# Side-chain effects at a nanobody interface with a bacterial cupin domain protein

The starting design is a nanobody (VHH) that sits against a bacterial cupin domain-containing protein, mainly through its CDR3 loop. All structures and binding effects described here are computed, not measured.

Target sequence: MKSTQVRNINSIEAQTTNRGNGNVYHVKPACTSDLLKKCTASFVELEPGNTAYGYHYHETNEEIFYIISGSGTVETINGDVPIKTGDILSFPTGKGGAHVVKNTSATENLIYLDFGTKSEIDIAHLPKVNQIMVVSESTFGVFDDSKIDK

Starting nanobody: QVQLVETGGGLVQAGGSLRLSCAASGRTIRAYTIAWFRQAPGTEREFVALINPLGDTNYADSVKGRFVISRDNDKNMAYLQMNSLKSEDTAIYYCGAFRNYIGEVGRDKNDYDYWGQGTQVTVSS

Backbone model:
Amino acid sequence: MKSTQVRNINSIEAQTTNRGNGNVYHVKPACTSDLLKKCTASFVELEPGNTAYGYHYHETNEEIFYIISGSGTVETINGDVPIKTGDILSFPTGKGGAHVVKNTSATENLIYLDFGTKSEIDIAHLPKVNQIMVVSESTFGVFDDSKIDK
Amino acid sequence: QVQLVETGGGLVQAGGSLRLSCAASGRTIRAYTIAWFRQAPGTEREFVALINPLGDTNYADSVKGRFVISRDNDKNMAYLQMNSLKSEDTAIYYCGAFRNYIGEVGRDKNDYDYWGQGTQVTVSS
């Protein structure tokens, strides 16, 4: 039987991803991966100058970020928006929710809660690099969007 | 339903190398994170290495630079290359798998839904 988990951000072991060119981020999951079926959450930490993931939007899953500490910038379809401690960011599905978070401060880490919905199938679009990410039971991968007719 | 079978364990002298294999069946592992954990007598199963569906890897500090995890999705296999082995690497090595969703990590043994029966690695000094 799965039961309530309580974790403190300072006690969670981070996993660092480094994709080069400042795309470096530290992820601390809020719970074990199988605890929740409909949503997921993690804490993301960015050192100055770094970005998390890439500019993207989802077809199925919605996301909400809460800025715990530090400051930075979120790039959106309508341009760059400064963000700071206490801000809440809401990302709908579709290209209107496209985003990437960047720590544009000089000195402080940017730490935020990354909450999202979770589904059996989703497609994430990375329009600046012409890629899609497909997630399903049989497929988890990134594909070249420029190869799709239309 | 995924079944996992580990092979490649054995006795090896300190400083030597060993390669473990994890053969999966039942379903493709393309959407799964695969990991190696290990357990010495009297201890809990501890994280060694993981590889997610995108090929990102993560290692325990104690094995970093010595162990390399890899996968071959077409063969439904994962591997752990263990170099520069030490006596403290002696343990039963388990392959684990869980279906990955975007943003998930896999360093906690409770993240994993499927486990093999394990293969013994013994490093003599």

Numbering is sequential along each chain and follows no antibody scheme. In CDR3, Arg99, Glu104, Arg107 and Asp108 form salt bridges with target Glu120, Lys118, Glu13 and Arg7, respectively. CDR2 lays Pro53 and Leu54 against a hydrophobic patch formed by target Met133 and Phe140, while Arg27 in CDR1 pairs with target Glu137.

## The center of CDR3

The G103K mutant is predicted to bind better than the starting design. Binder Gly103 only grazes target Val27, whereas the lysine reaches target Tyr53 and forms salt bridges with Glu63 and Asp114. A long, positively charged side chain appears to suit this acidic site. G103K is carried forward as the running best.

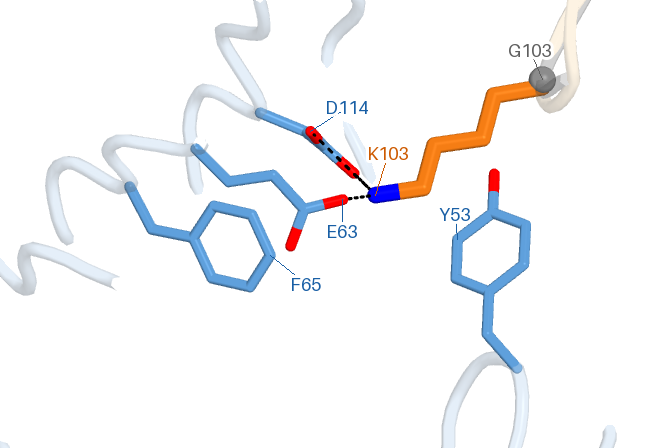
G103K near target Tyr53, Glu63 and Asp114, with the old side chain in gray, the new one in orange and target residues in blue. Each close-up shows one of several predicted models, with close polar atoms joined by dashes; the discussion ignores those that don't recur across predictions.

With F98P, the nanobody is predicted to bind worse than the running best. Binder Phe98 rests against target Ser33, but proline makes no lasting contact. The pose shifts, and binder Arg99 trades its salt bridge with target Glu120 for one with Asp34. Proline restricts the backbone and may distort the base of the loop, and Phe98 stays.

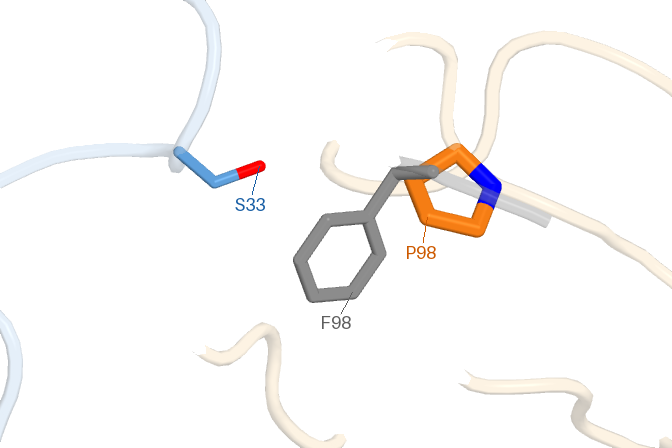
F98P beside target Ser33.

Y101R is predicted to bind worse and is dropped. Binder Tyr101 lies along target Lys118, Ser119 and Glu120 and hydrogen-bonds to the glutamate. Arginine gains a salt bridge with that glutamate but brings its positive charge close to target Lys118. This repulsion, together with the loss of the ring, may outweigh the new pairing.

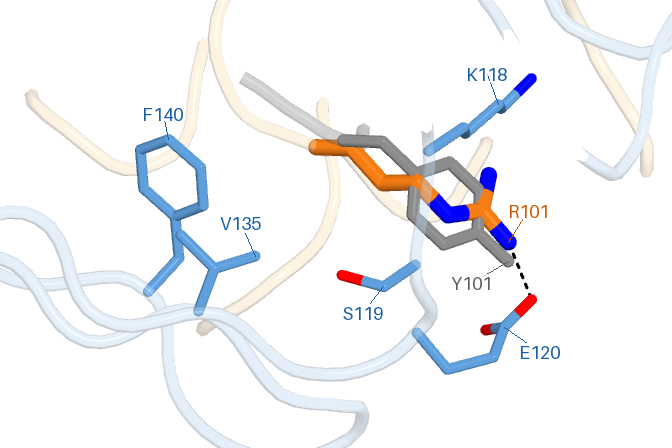
Y101R with target Lys118, Ser119 and Glu120.

## CDR1 and the flanks of CDR3

The R30I/R99F/V105H mutant is predicted to bind better and becomes the running best, retaining G103K. Binder position 30 remains marginal to the interface. At position 99, phenylalanine gives up arginine's bonds to target Glu120 and lies across Val135, Ser136 and Glu137. Binder Val105 touches target Gln15, Val27 and Pro29, while its histidine replacement contacts Pro29, Thr32 and Ser33 and hydrogen-bonds to the Cys31 backbone.

Elsewhere, binder Tyr32 gains a hydrogen bond to target Glu137, and binder Tyr101 switches its own from target Glu120 to Asn61. Binder Lys103 now shows a backbone hydrogen bond to target Gln15 in place of its earlier salt bridges. Aromatic packing and the new hydrogen bonds plausibly help, but no single substitution can be credited.

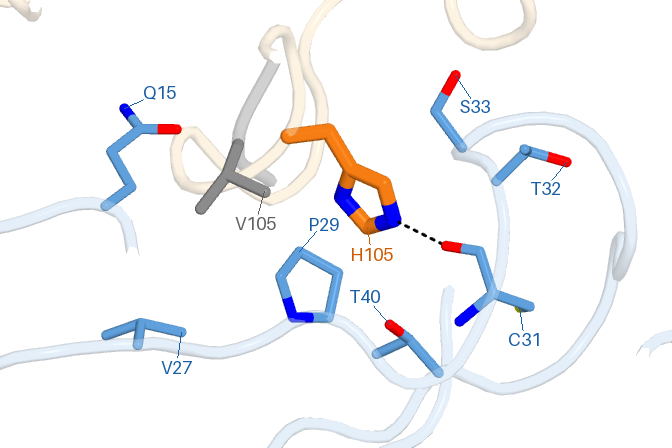
V105H among target Gln15, Val27, Pro29, Cys31, Thr32 and Ser33.

F98L/K103W/H105N is predicted to bind far worse and is discarded. It alters binder residues that contact target Ser33, Gln15 and the stretch beginning at Pro29. No reliable bound arrangement emerges, so there are no new contacts to interpret. A bulky, uncharged tryptophan may fit poorly, but its effect cannot be separated from the other two.

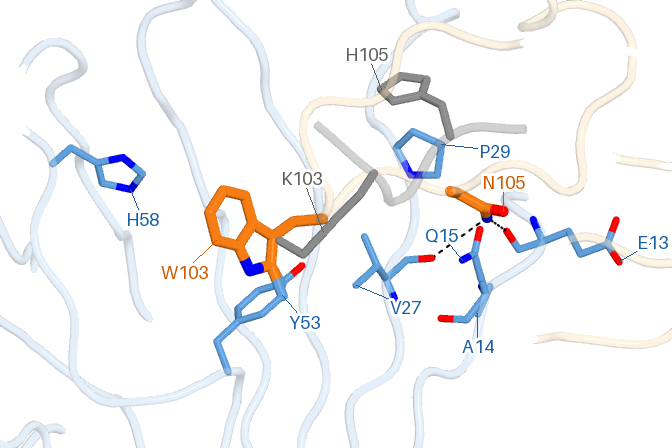
H105N and K103W with target Gln15, Val27, Pro29 and Tyr53.

Y32K/F99R/H105V, which restores two starting residues, is predicted to bind worse. Binder Arg99 and Val105 resume their earlier contacts, at the cost of the ring against target Val135 and the hydrogen bond to target Cys31. Binder Lys32 hardly engages target Glu137 despite their opposite charges, whereas tyrosine bonds to it. Any of these losses may contribute, and the running best stands.

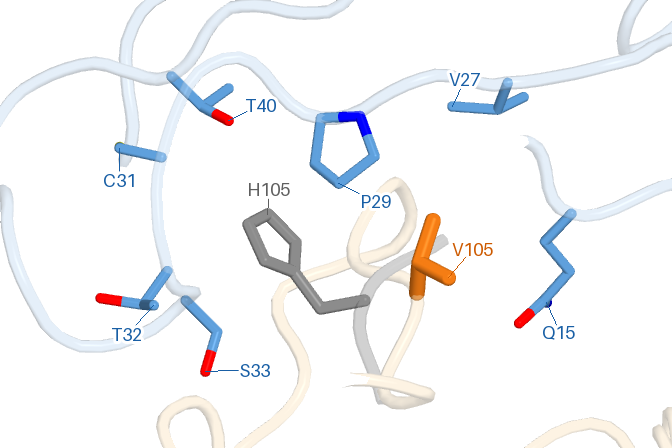
H105V with target Gln15, Val27, Pro29 and Cys31.

For N110T, the prediction is worse binding, so asparagine is retained. Binder Asn110 only brushes target Thr32 and Asp34, and threonine brushes just Thr32. The hydrogen bond from binder Tyr101 to target Asn61 disappears, but the local contacts do not explain the result.

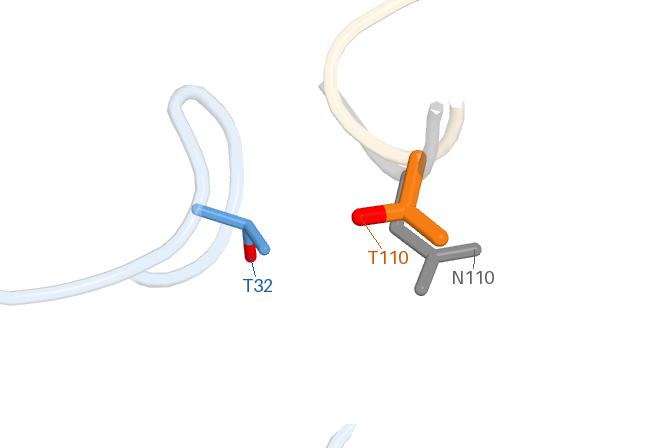
N110T beside target Thr32.

The F99L/I102F/R107V mutant is predicted to bind far worse and is set aside. In the running best, binder Phe99 covers target Val135 to Glu137, binder Ile102 meets target Thr40, and binder Arg107 pairs with target Glu13. The mutant cannot be placed on the target with confidence. The lost ring, added bulk at position 102 and lost charge are all possible causes.

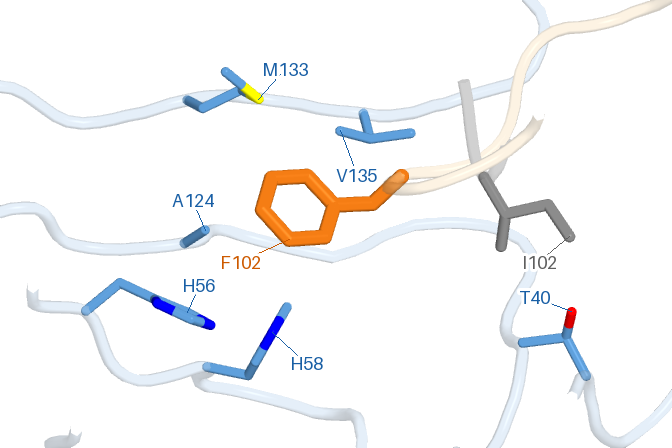
I102F with target Thr40, His56, His58, Met133 and Val135.

## Around target Gln15, Ser33 and Glu137

G106S is predicted to bind far worse. Binder Gly106 scarcely touches target Gln15, and serine adds a hydrogen bond to it. However, binder Leu50 and Asn58 both lose their packing against that glutamine. Glycine, which is kept, may provide the space or backbone shape that lets CDR2 and CDR3 close around it.

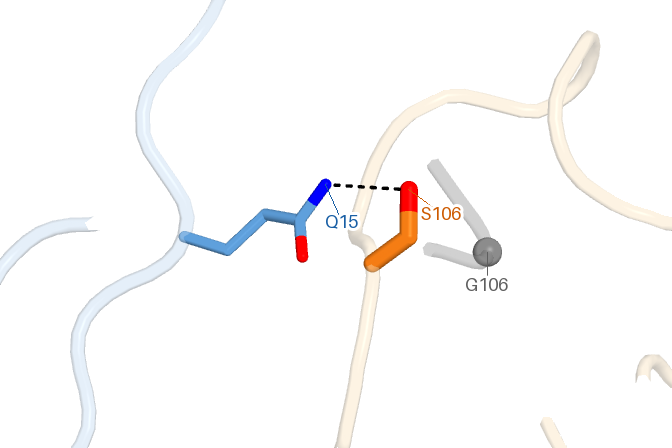
G106S beside target Gln15.

With Y32V, binding is predicted to be worse. Binder Tyr32 both lies against and hydrogen-bonds to target Glu137, while the shorter valine has no stable partner. Binder Phe99 also loses contact with target Val135 and Ser136, suggesting that the tyrosine helps seat this ring. Tyr32 is retained.

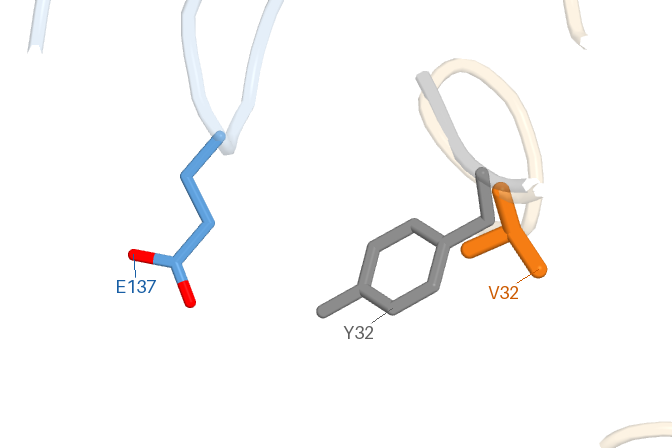
Y32V beside target Glu137.

P53N/F99Y/R107P is predicted to bind far worse and is not adopted. The modelled placement is too uncertain to assign contacts. The substitutions add polarity where binder Pro53 and Phe99 meet target Phe140 and Val135, and remove the charge that pairs with target Glu13. Both mutants lacking binder Arg107 fare badly, but both also change position 99, so neither isolates the arginine.

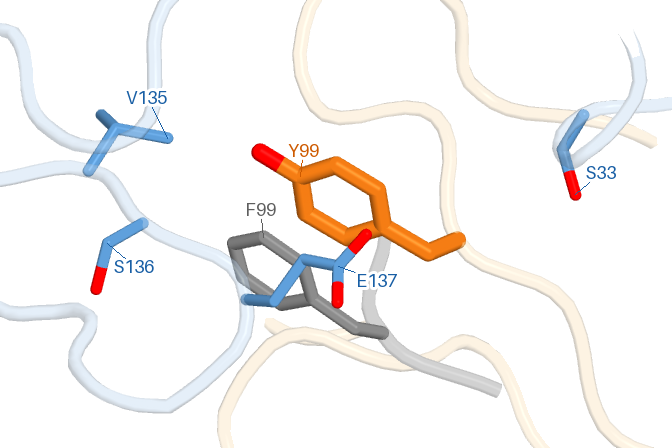
F99Y with target Ser33, Val135, Ser136 and Glu137.

The D111G mutant is predicted to bind far worse, and aspartate stays. Binder Asp111 holds target Ser33 through hydrogen bonds involving the backbone of each residue, whereas glycine keeps no steady contact. The nanobody shifts, and its Ala31 and Tyr32 lose hold of target Glu137. The aspartate therefore seems to anchor the wider pose.

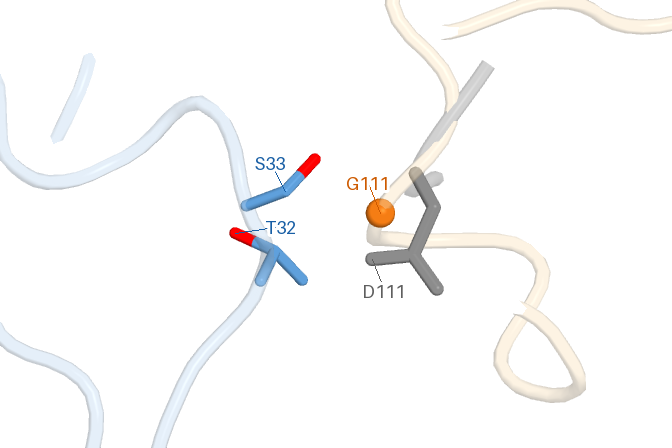
D111G with target Thr32 and Ser33.

## CDR2 and the surface around target Pro29

L50F is predicted to bind worse and is left out. Leucine and phenylalanine both rest against target Gln15, but with the larger ring, binder Asn58 no longer does. As with G106S, added volume may crowd this site.

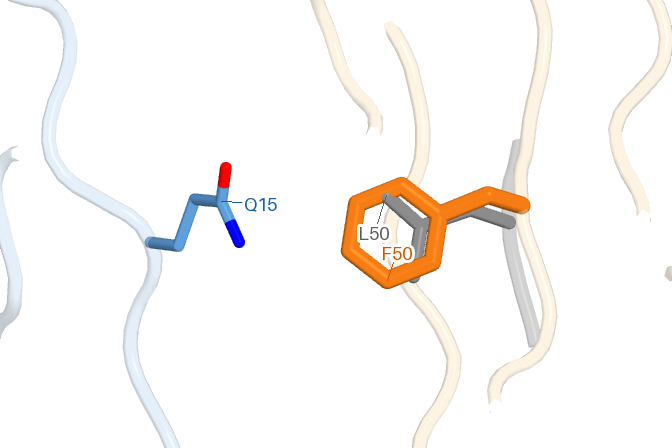
L50F beside target Gln15.

For Y32F/L54I/D113V, predicted binding is worse, leaving the running best unchanged. Binder Phe32 lacks the hydroxyl that bonds to target Glu137. Binder Ile54 keeps leucine's contact with target Phe140 but loses Met133. Valine removes the like-charge pairing of binder Asp113 with target Asp34, but any benefit appears to be outweighed, and the individual effects are unresolved.

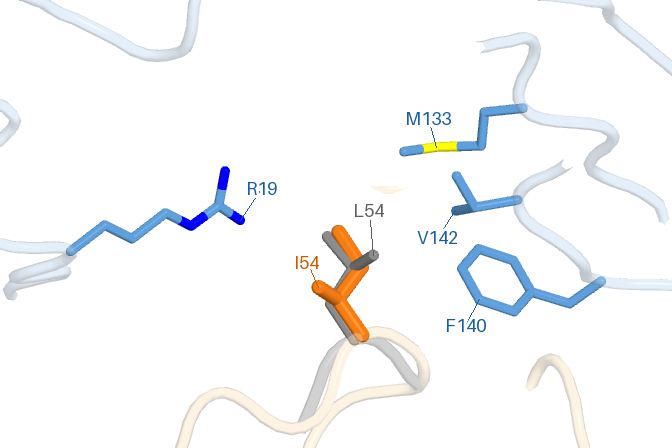
L54I with target Arg19, Met133, Phe140 and Val142.

H105Q is predicted to bind about as well as the running best, which keeps histidine. Glutamine preserves the contacts with target Pro29 and Ser33 and the hydrogen bond to the Cys31 backbone. It loses target Thr32, while its own backbone bonds to target Gln15. This suggests that polar character and reach matter more here than a ring.

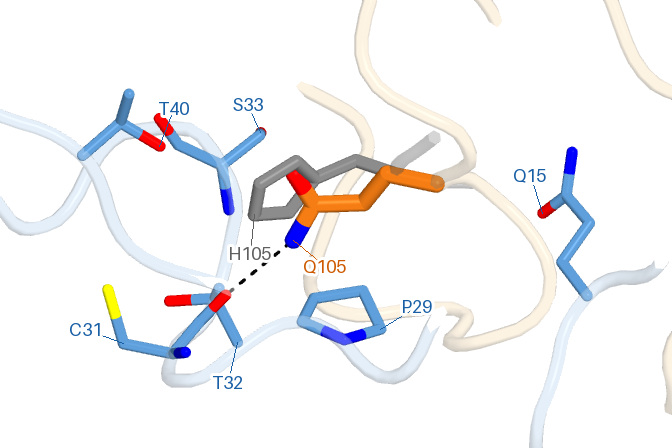
H105Q among target Gln15, Pro29, Cys31, Thr32 and Ser33.

## The whole interface

The best design overall is R30I/R99F/G103K/V105H. It is predicted to bind far better than the starting nanobody, and its interface is modelled with confidence.

Final nanobody: QVQLVETGGGLVQAGGSLRLSCAASGRTIIAYTIAWFRQAPGTEREFVALINPLGDTNYADSVKGRFVISRDNDKNMAYLQMNSLKSEDTAIYYCGAFFNYIKEHGRDKNDYDYWGQGTQVTVSS

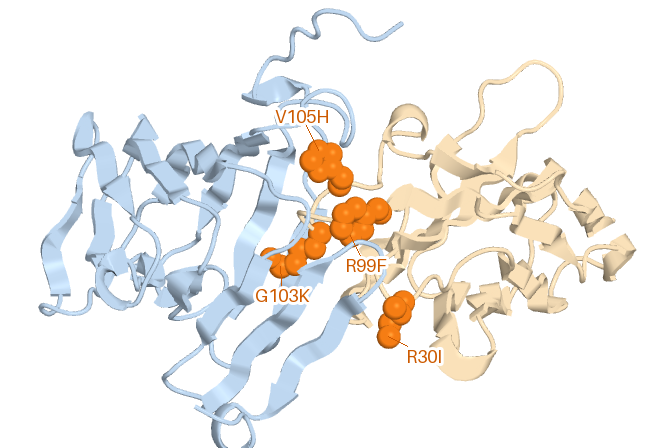
The final complex, with the target in pale blue, the binder in pale orange and side chains that differ from the start as orange spheres.

The predictions favor a binder led by CDR3, with lysine over glycine at position 103 and histidine or glutamine at 105 to reach the target Cys31 backbone. Single substitutions support keeping binder Phe98 and Asp111 against target Ser33, binder Tyr101 beside target Lys118, and binder Tyr32 on target Glu137. They also favor binder Asn110 over threonine, for unclear reasons. Support for hydrophobic Phe99 and Leu54 and positively charged Arg107 on the binder is less direct, since it comes only from combined substitutions.

The predictions disfavor proline at binder position 98, a positive charge at 101, and shortened side chains at 32 or 111. Around target Gln15 they favor leaving room, with Gly106 and Leu50 on the binder, even where a larger residue offers an extra hydrogen bond.